Mutating a nanobody against a fungal BolA-like protein

The target is a BolA-like protein from Ustilaginomycotina, or possibly one domain of it: MSVEESIRAKLTGEFSPAHLFIRNDSSKHAHHAAMVAQGGGNGETHFFVELVSDAFAGKTHIARHRAVNALLAPEFERGLHALSLRLKTPAEVAKEQQGCCSSQA

The starting nanobody, numbered sequentially along its chain, is: EVQLVESGGGLVQAGGSLRLSCVASGISSRTYQMAWYRQPPGNERDWVATIYDENKNDADSVKGRFTVSRDNAKNTLYLQMNSLEPEDTATYYCWDWKGRIWGQGTLVTVSS

Predicted complex (target, then binder):
């Protein structure tokens, strides 16, 4: 099972998502000094994850990030280097599309 | 470029069924993650059901009653709604995660 498949399975099982999007960004970061020292990694080192779940209701952004990072600790031991996370509830997603950029009186 | 058009809404009595459709145009649906949301009168838009790849999920409020499905040949997302209740009354919207766009909505009214 690839790192991406493992991430998808764990996030699906733990959070029952309203939305889950995973993008492999490893090629964009193969030139980083840390990745150069590692020989460019195994091609599964950097991921962007957008996860929308009611399980995040009432949790701070820090608590959400901690929960995801803790769940994926084994993947970080297998060569995952970085996760860029966007962690929201479905209600937050609906509000973003309605209220973006118009907060002036 | 991407457009979503919902249809199939209407007036139905409690206990009845409706099937909603959302036709997507403008790009391939093969990799799309799509969802149904609904907005009850005077309330915020709530998530109802999602389909992505080989997975489906739905909100607890509709579990066992609504089924999301997709016909990739027609670029159409469906919502089969059974055992409808008055609290299911809402405008139902199709949402495309890749395009970050909503359809125009289709009104479902459930009378007791």
């Amino acid at each position: 099972m690839s790192v991406e498949e493992s991430i998808r399975a764990k996030l699906t099982g733990e959070f029952s998502p309203a939305h889950l999007f995973i993008r492999n960004d490893s090629s964009k970061h193969a030139h980083h000094a840390a990745m150069v020292a590692q020989g460019g990694g195994n091609g599964e080192t950097h991921f962007f994850v957008e996860l929308v779940s009611d399980a995040f209701a009432g949790k701070t952004h820090i608590a959400r990030h901690r929960a995801v990072n803790a769940l994926l600790a084994p993947e970080f031991e297998r060569g995952l280097h970085a996760l860029s996370l966007r962690l929201k509830t479905p209600a937050e997603v609906a509000k973003e599309q309605q209220g973006c950029c118009s907060s002036q009186a | 470029e991407v457009q979503l058009v919902e249809s199939g809404g209407g007036l139905v009595q409690a206990g009845g069924s409706l099937r909603l459709s959302c036709v997507a145009s403008g790009i391939s649906s093969r990799t799309y993650q799509m969802a149904w949301y609904r907005q009850p009168p005077g309330n915020e838009r709530d998530w109802v059901a999602t389909i992505y790849d080989e997975n489906k999920n739905d909100a607890d409020s509709v579990k066992g009653r609504f089924t999301v499905s997709r016909d990739n040949a027609k670029n159409t997302l469906y919502l089969q709604m059974n055992s409808l209740e008055p609290e299911d009354t809402a405008t139902y919207y199709c949402w495309d995660w890749k395009g970050r766009i909503w359809g125009q909505g289709t009104l479902v009214t459930v009378s007791s």

All structures and rankings here come from predictions of the interface, and no affinity has been measured.

Round 1 introduces N57R+W95R, which ranks lower than the starting nanobody. Binder N57, in CDR2, hydrogen-bonds to the backbone of target S16 and P17, while W95, in CDR3, rests against target Q97. Long, charged arginines may suit neither site, but the variant cannot be placed reliably, so its new contacts are unknown.

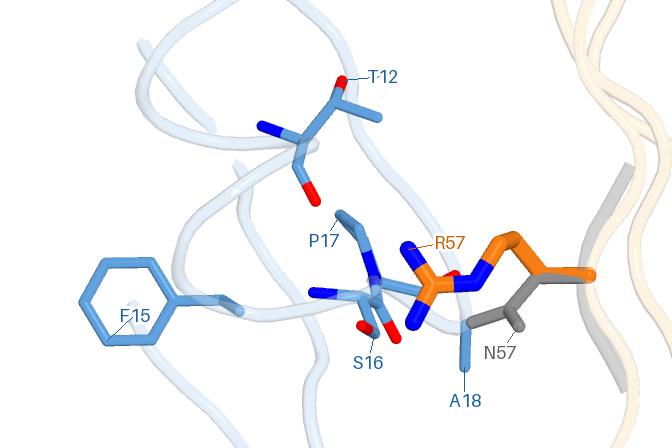
N57R on the parent's pose near target S16 and P17, with the old side chain gray, the new one orange and target residues blue. The close-ups each come from a single predicted structure, whose polar contacts are dashed; the text goes by what most predictions agree on, which may be fewer bonds.

Round 2, T50L+N57F, gives a far poorer predicted binder. T50, in CDR2, touches target A18 and hydrogen-bonds to its backbone. The mutant's position is uncertain, but neither leucine nor phenylalanine has a polar side-chain group, so lost bonds to target residues 16–18 are a plausible cause.

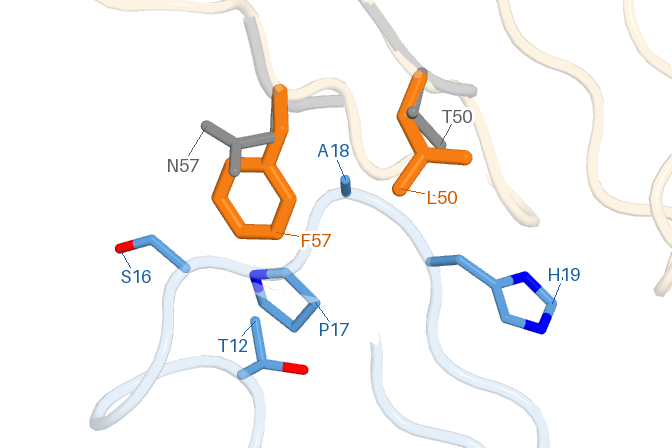
T50L+N57F on the parent's pose near target S16, P17 and A18.

With Q33R+Y52D in round 3, predicted affinity is essentially unchanged. Q33, in CDR1, bonds to target H19 and the L20 backbone, whereas arginine lies against H19 and F21. In CDR2, Y52 leans on target L20, but aspartate only grazes H19 and L20. Framework W102 also reaches target Q97. The gains may offset the losses, and the parent sequence stays.

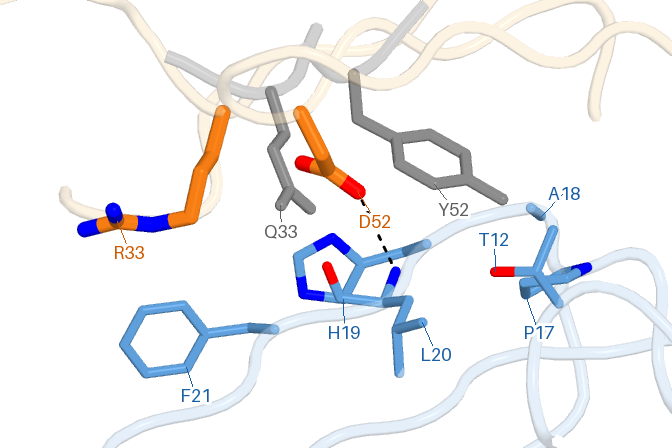
Q33R+Y52D with target H19, L20 and F21.

Round 4 tests Q33L+W95I, which ranks far lower. Leucine cannot reproduce glutamine's hydrogen bonds, and isoleucine offers target Q97 less surface than tryptophan does. With no dependable model of the complex, either loss could be responsible.

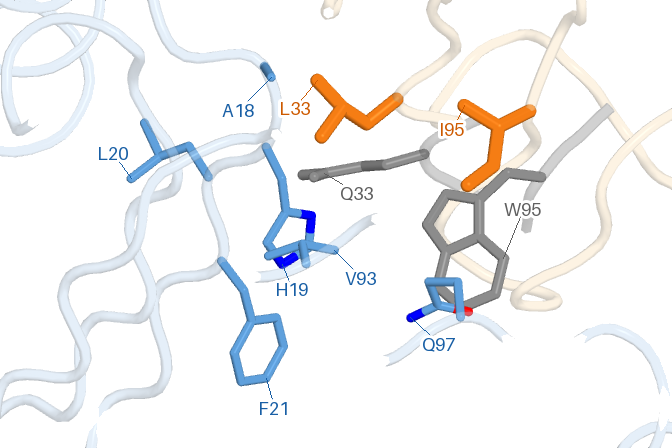
Q33L+W95I with target H19, L20 and Q97.

S29I+W97F, in round 5, ranks about level with the parent sequence and is not kept. Position 29, in CDR1, makes no lasting target contact as either residue. W97, in CDR3, hydrogen-bonds to target H19 and covers H19, V52 and V93. Phenylalanine retains the H19 and V93 packing, suggesting that an aromatic ring matters more than that hydrogen bond.

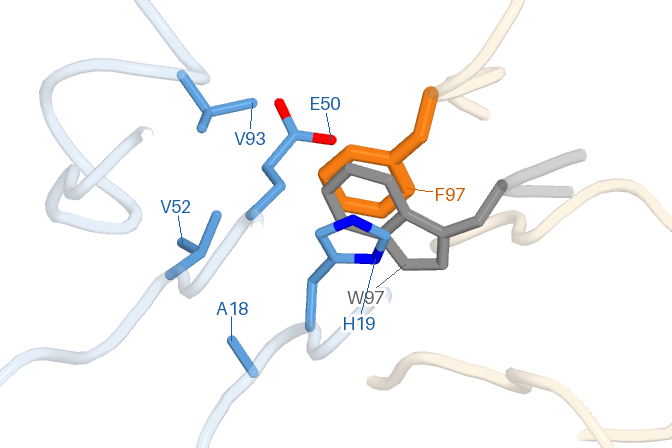
W97F with target H19, V52 and V93.

In round 6, N57L+R100H is computed to be unfavorable. R100, in CDR3, forms a salt bridge with target E50, although it also lies near the positive target R86. Histidine is shorter and mostly uncharged, and leucine cannot supply N57's hydrogen bonds. Both may matter, though the binding geometry is unresolved.

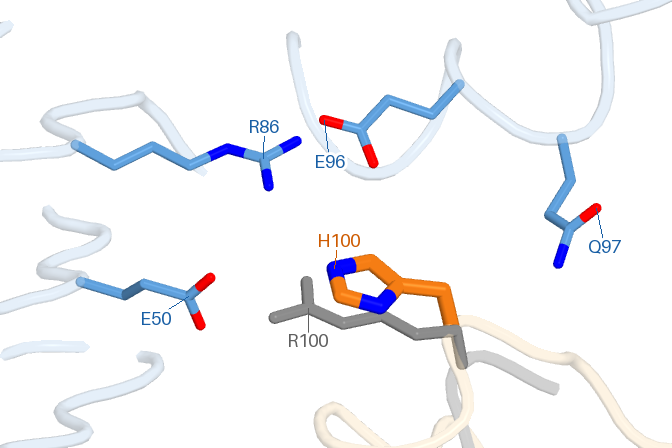
R100H with target E50 and R86.

Predicted affinity is much lower for N57D+R100I in round 7. Isoleucine cannot pair with target E50. Aspartate keeps asparagine's shape but lacks the amide that can donate hydrogen bonds to backbone carbonyls. These explanations rest on chemistry, since no trustworthy placement emerges.

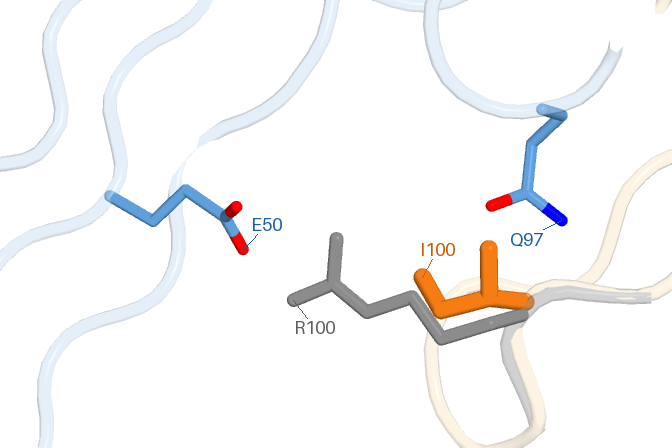
R100I on the parent's pose near target E50 and Q97.

Round 8 brings N57Y+R100K, a poorer predicted binder. Lysine preserves the charge that faces target E50 but lacks arginine's forked tip, while tyrosine may be too bulky beside target S16 and P17. The complex is again uncertain, and because both positions change, lysine itself cannot be judged.

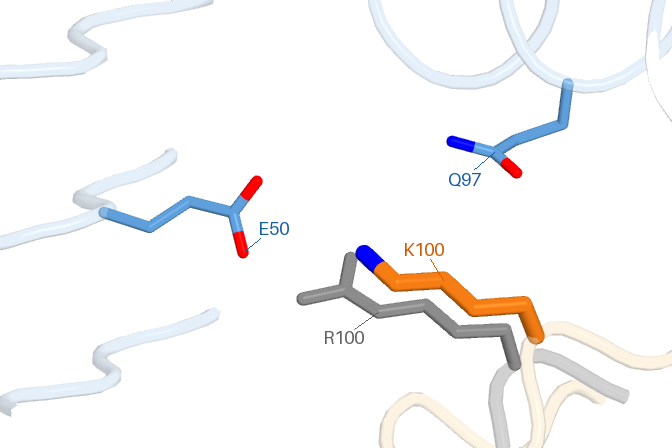
R100K with target E50 and Q97.

T50Y+W95Q ranks lower in round 9. Tyrosine puts a large ring where a small threonine meets the backbone of target A18, and glutamine removes the flat surface against target Q97. Crowding or lost packing could explain why the variant finds no convincing orientation.

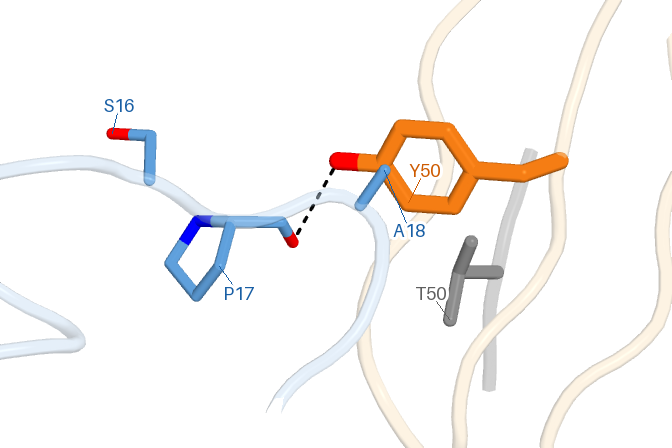
T50Y with target S16, P17 and A18.

Round 10, D58Y+G99Y, ranks higher and becomes the parent sequence. Neither position 58 in CDR2 nor position 99 in CDR3 touches the target consistently, before or after, and N57 loses its bond to the backbone of target S16. The contacts do not explain the gain. An effect on loop shape is possible.

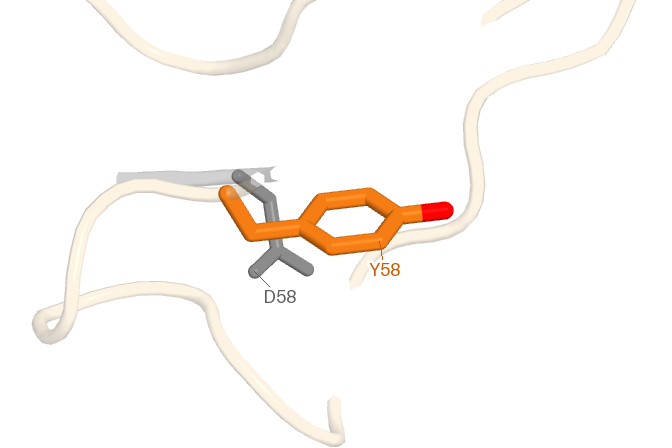
D58Y, with no target residue close enough to be drawn.

For Q33L+Y52W in round 11, predicted affinity is far lower. Y52 now only brushes target T12 and L20, and tryptophan adds bulk there. Leucine again removes Q33's capacity to bond with target H19 and L20. This second setback with Q33L casts suspicion on it, but it is never tested alone and the new contacts are unknown.

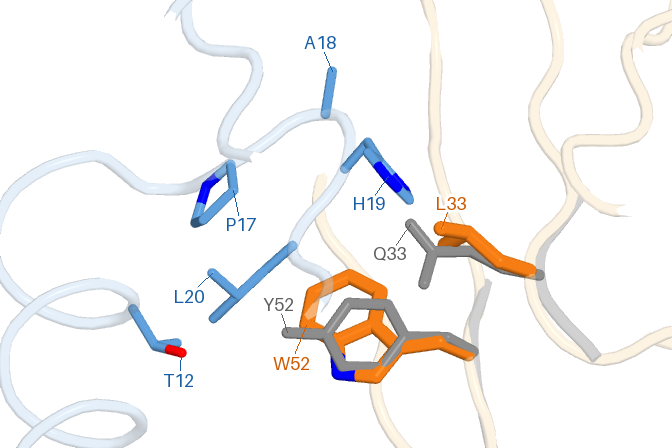
Q33L+Y52W on the parent's pose near target T12, H19 and L20.

Round 12 combines Y52L+W97F, with no appreciable change in rank. Leucine settles against target P17, H19 and L20, more closely than tyrosine does. F97 keeps tryptophan's contacts with target H19 and V52 but exchanges V93 for E50. Phenylalanine again appears tolerated, and the parent sequence is retained.

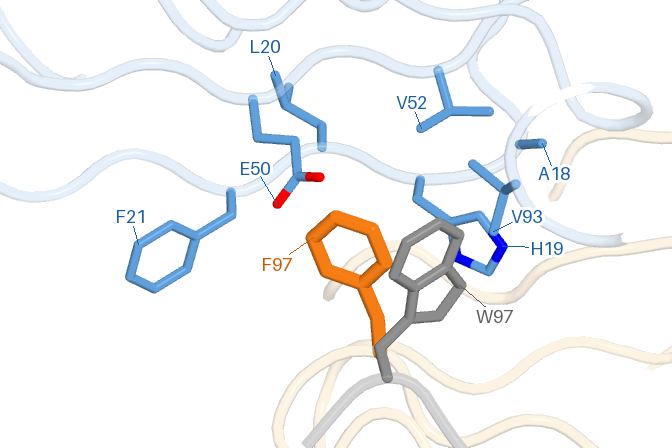
W97F with target H19, E50, V52 and V93.

W97N+R100H, in round 13, is computed to be strongly unfavorable. Small, polar asparagine is unlikely to cover target H19, V52 and V93 as an aromatic ring does, and histidine probably forfeits the salt bridge with target E50. The model cannot locate the mutant with confidence.

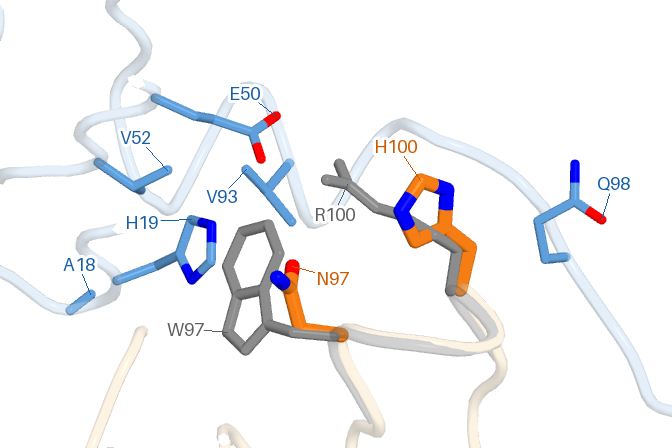
W97N+R100H on the parent's pose near target H19, E50, V52 and V93.

Round 14 makes Y52F+N55G, a far better predicted binder that becomes the parent sequence. Where tyrosine skims target T12 and L20, phenylalanine lies against H19. Position 55, also in CDR2, stays off the target. In the framework, Y37 gains a hydrogen bond to the backbone of target P90, and R45 loses contact with target A94. Removing the hydroxyl may let the ring seat better, and glycine may ease the CDR2 turn, but their contributions cannot be separated.

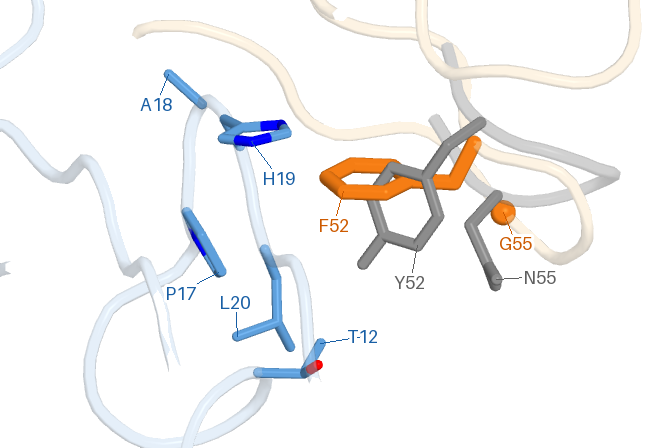
Y52F+N55G with target T12, H19 and L20.

Predicted affinity is higher with S29I+Y32N in round 15, and both CDR1 mutations are carried forward. Position 29 remains clear of the target, while asparagine gives up Y32's contact with target H19. No new contact accounts for the result. S29I also appeared in a neutral pair, but with a different parent and partner, so Y32N cannot take sole credit.

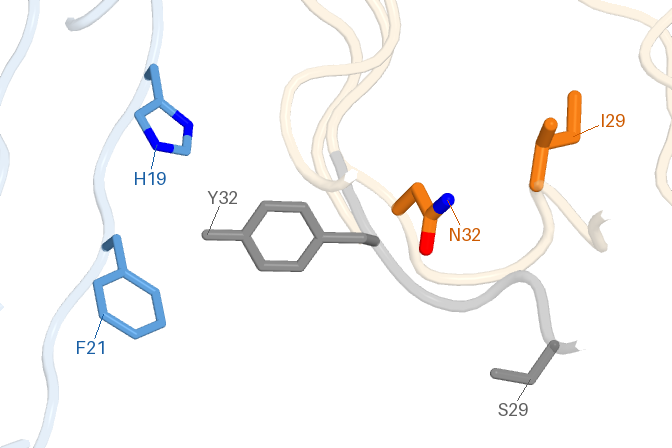
S29I+Y32N with target H19 and F21.

In round 16, N57Y+W97A ranks far lower. In the parent sequence, W97 bonds to the backbone of target A18 and covers A18, H19, V52 and V93, while N57 touches target S16 and bonds to the P17 backbone. Alanine would leave that patch largely bare, and tyrosine may fit poorly at the loop, though the mutant complex is too uncertain to show either.

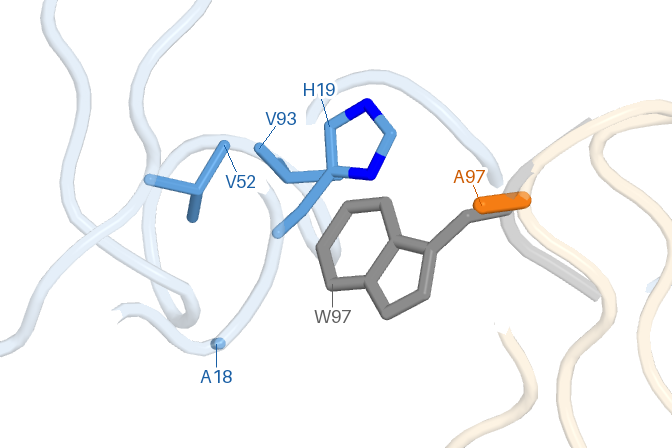
W97A on the parent's pose near target A18, H19, V52 and V93.

The best design is that of round 15, carrying S29I+Y32N+Y52F+N55G+D58Y+G99Y. It ranks far higher than the starting nanobody and has a confidently predicted interface: EVQLVESGGGLVQAGGSLRLSCVASGISIRTNQMAWYRQPPGNERDWVATIFDEGKNYADSVKGRFTVSRDNAKNTLYLQMNSLEPEDTATYYCWDWKYRIWGQGTLVTVSS

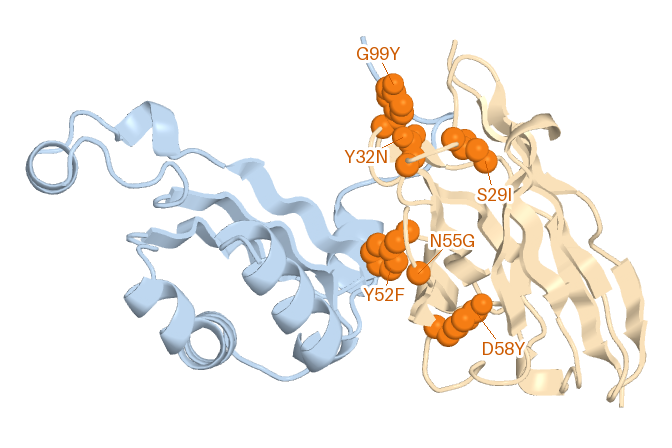
The final complex, with the target pale blue, the binder pale orange and side chains that differ from the start as orange spheres.

The predictions favor compact polar side chains along target residues 16–20: binder N57 at the P17 backbone, T50 at the A18 backbone and Q33 at H19 and L20, although R33 is tolerated in one pair. They favor an aromatic residue at binder position 97 over target H19 and V52, with F52 also against H19. Binder R100 pairs with target E50, and W95 rests on target Q97. The unmutated framework holds the target's helix, with Y37, W47 and W102 around P90 and A94, and E44 paired with K95.

The predictions disfavor every tested pair that replaces binder T50, N57, W95 or R100, puts leucine at 33, or removes the aromatic ring at 97. Since all mutations come in pairs, these are patterns rather than isolated effects. The computed gains come from keeping those anchors while changing nearby loop positions, most of which do not touch the target.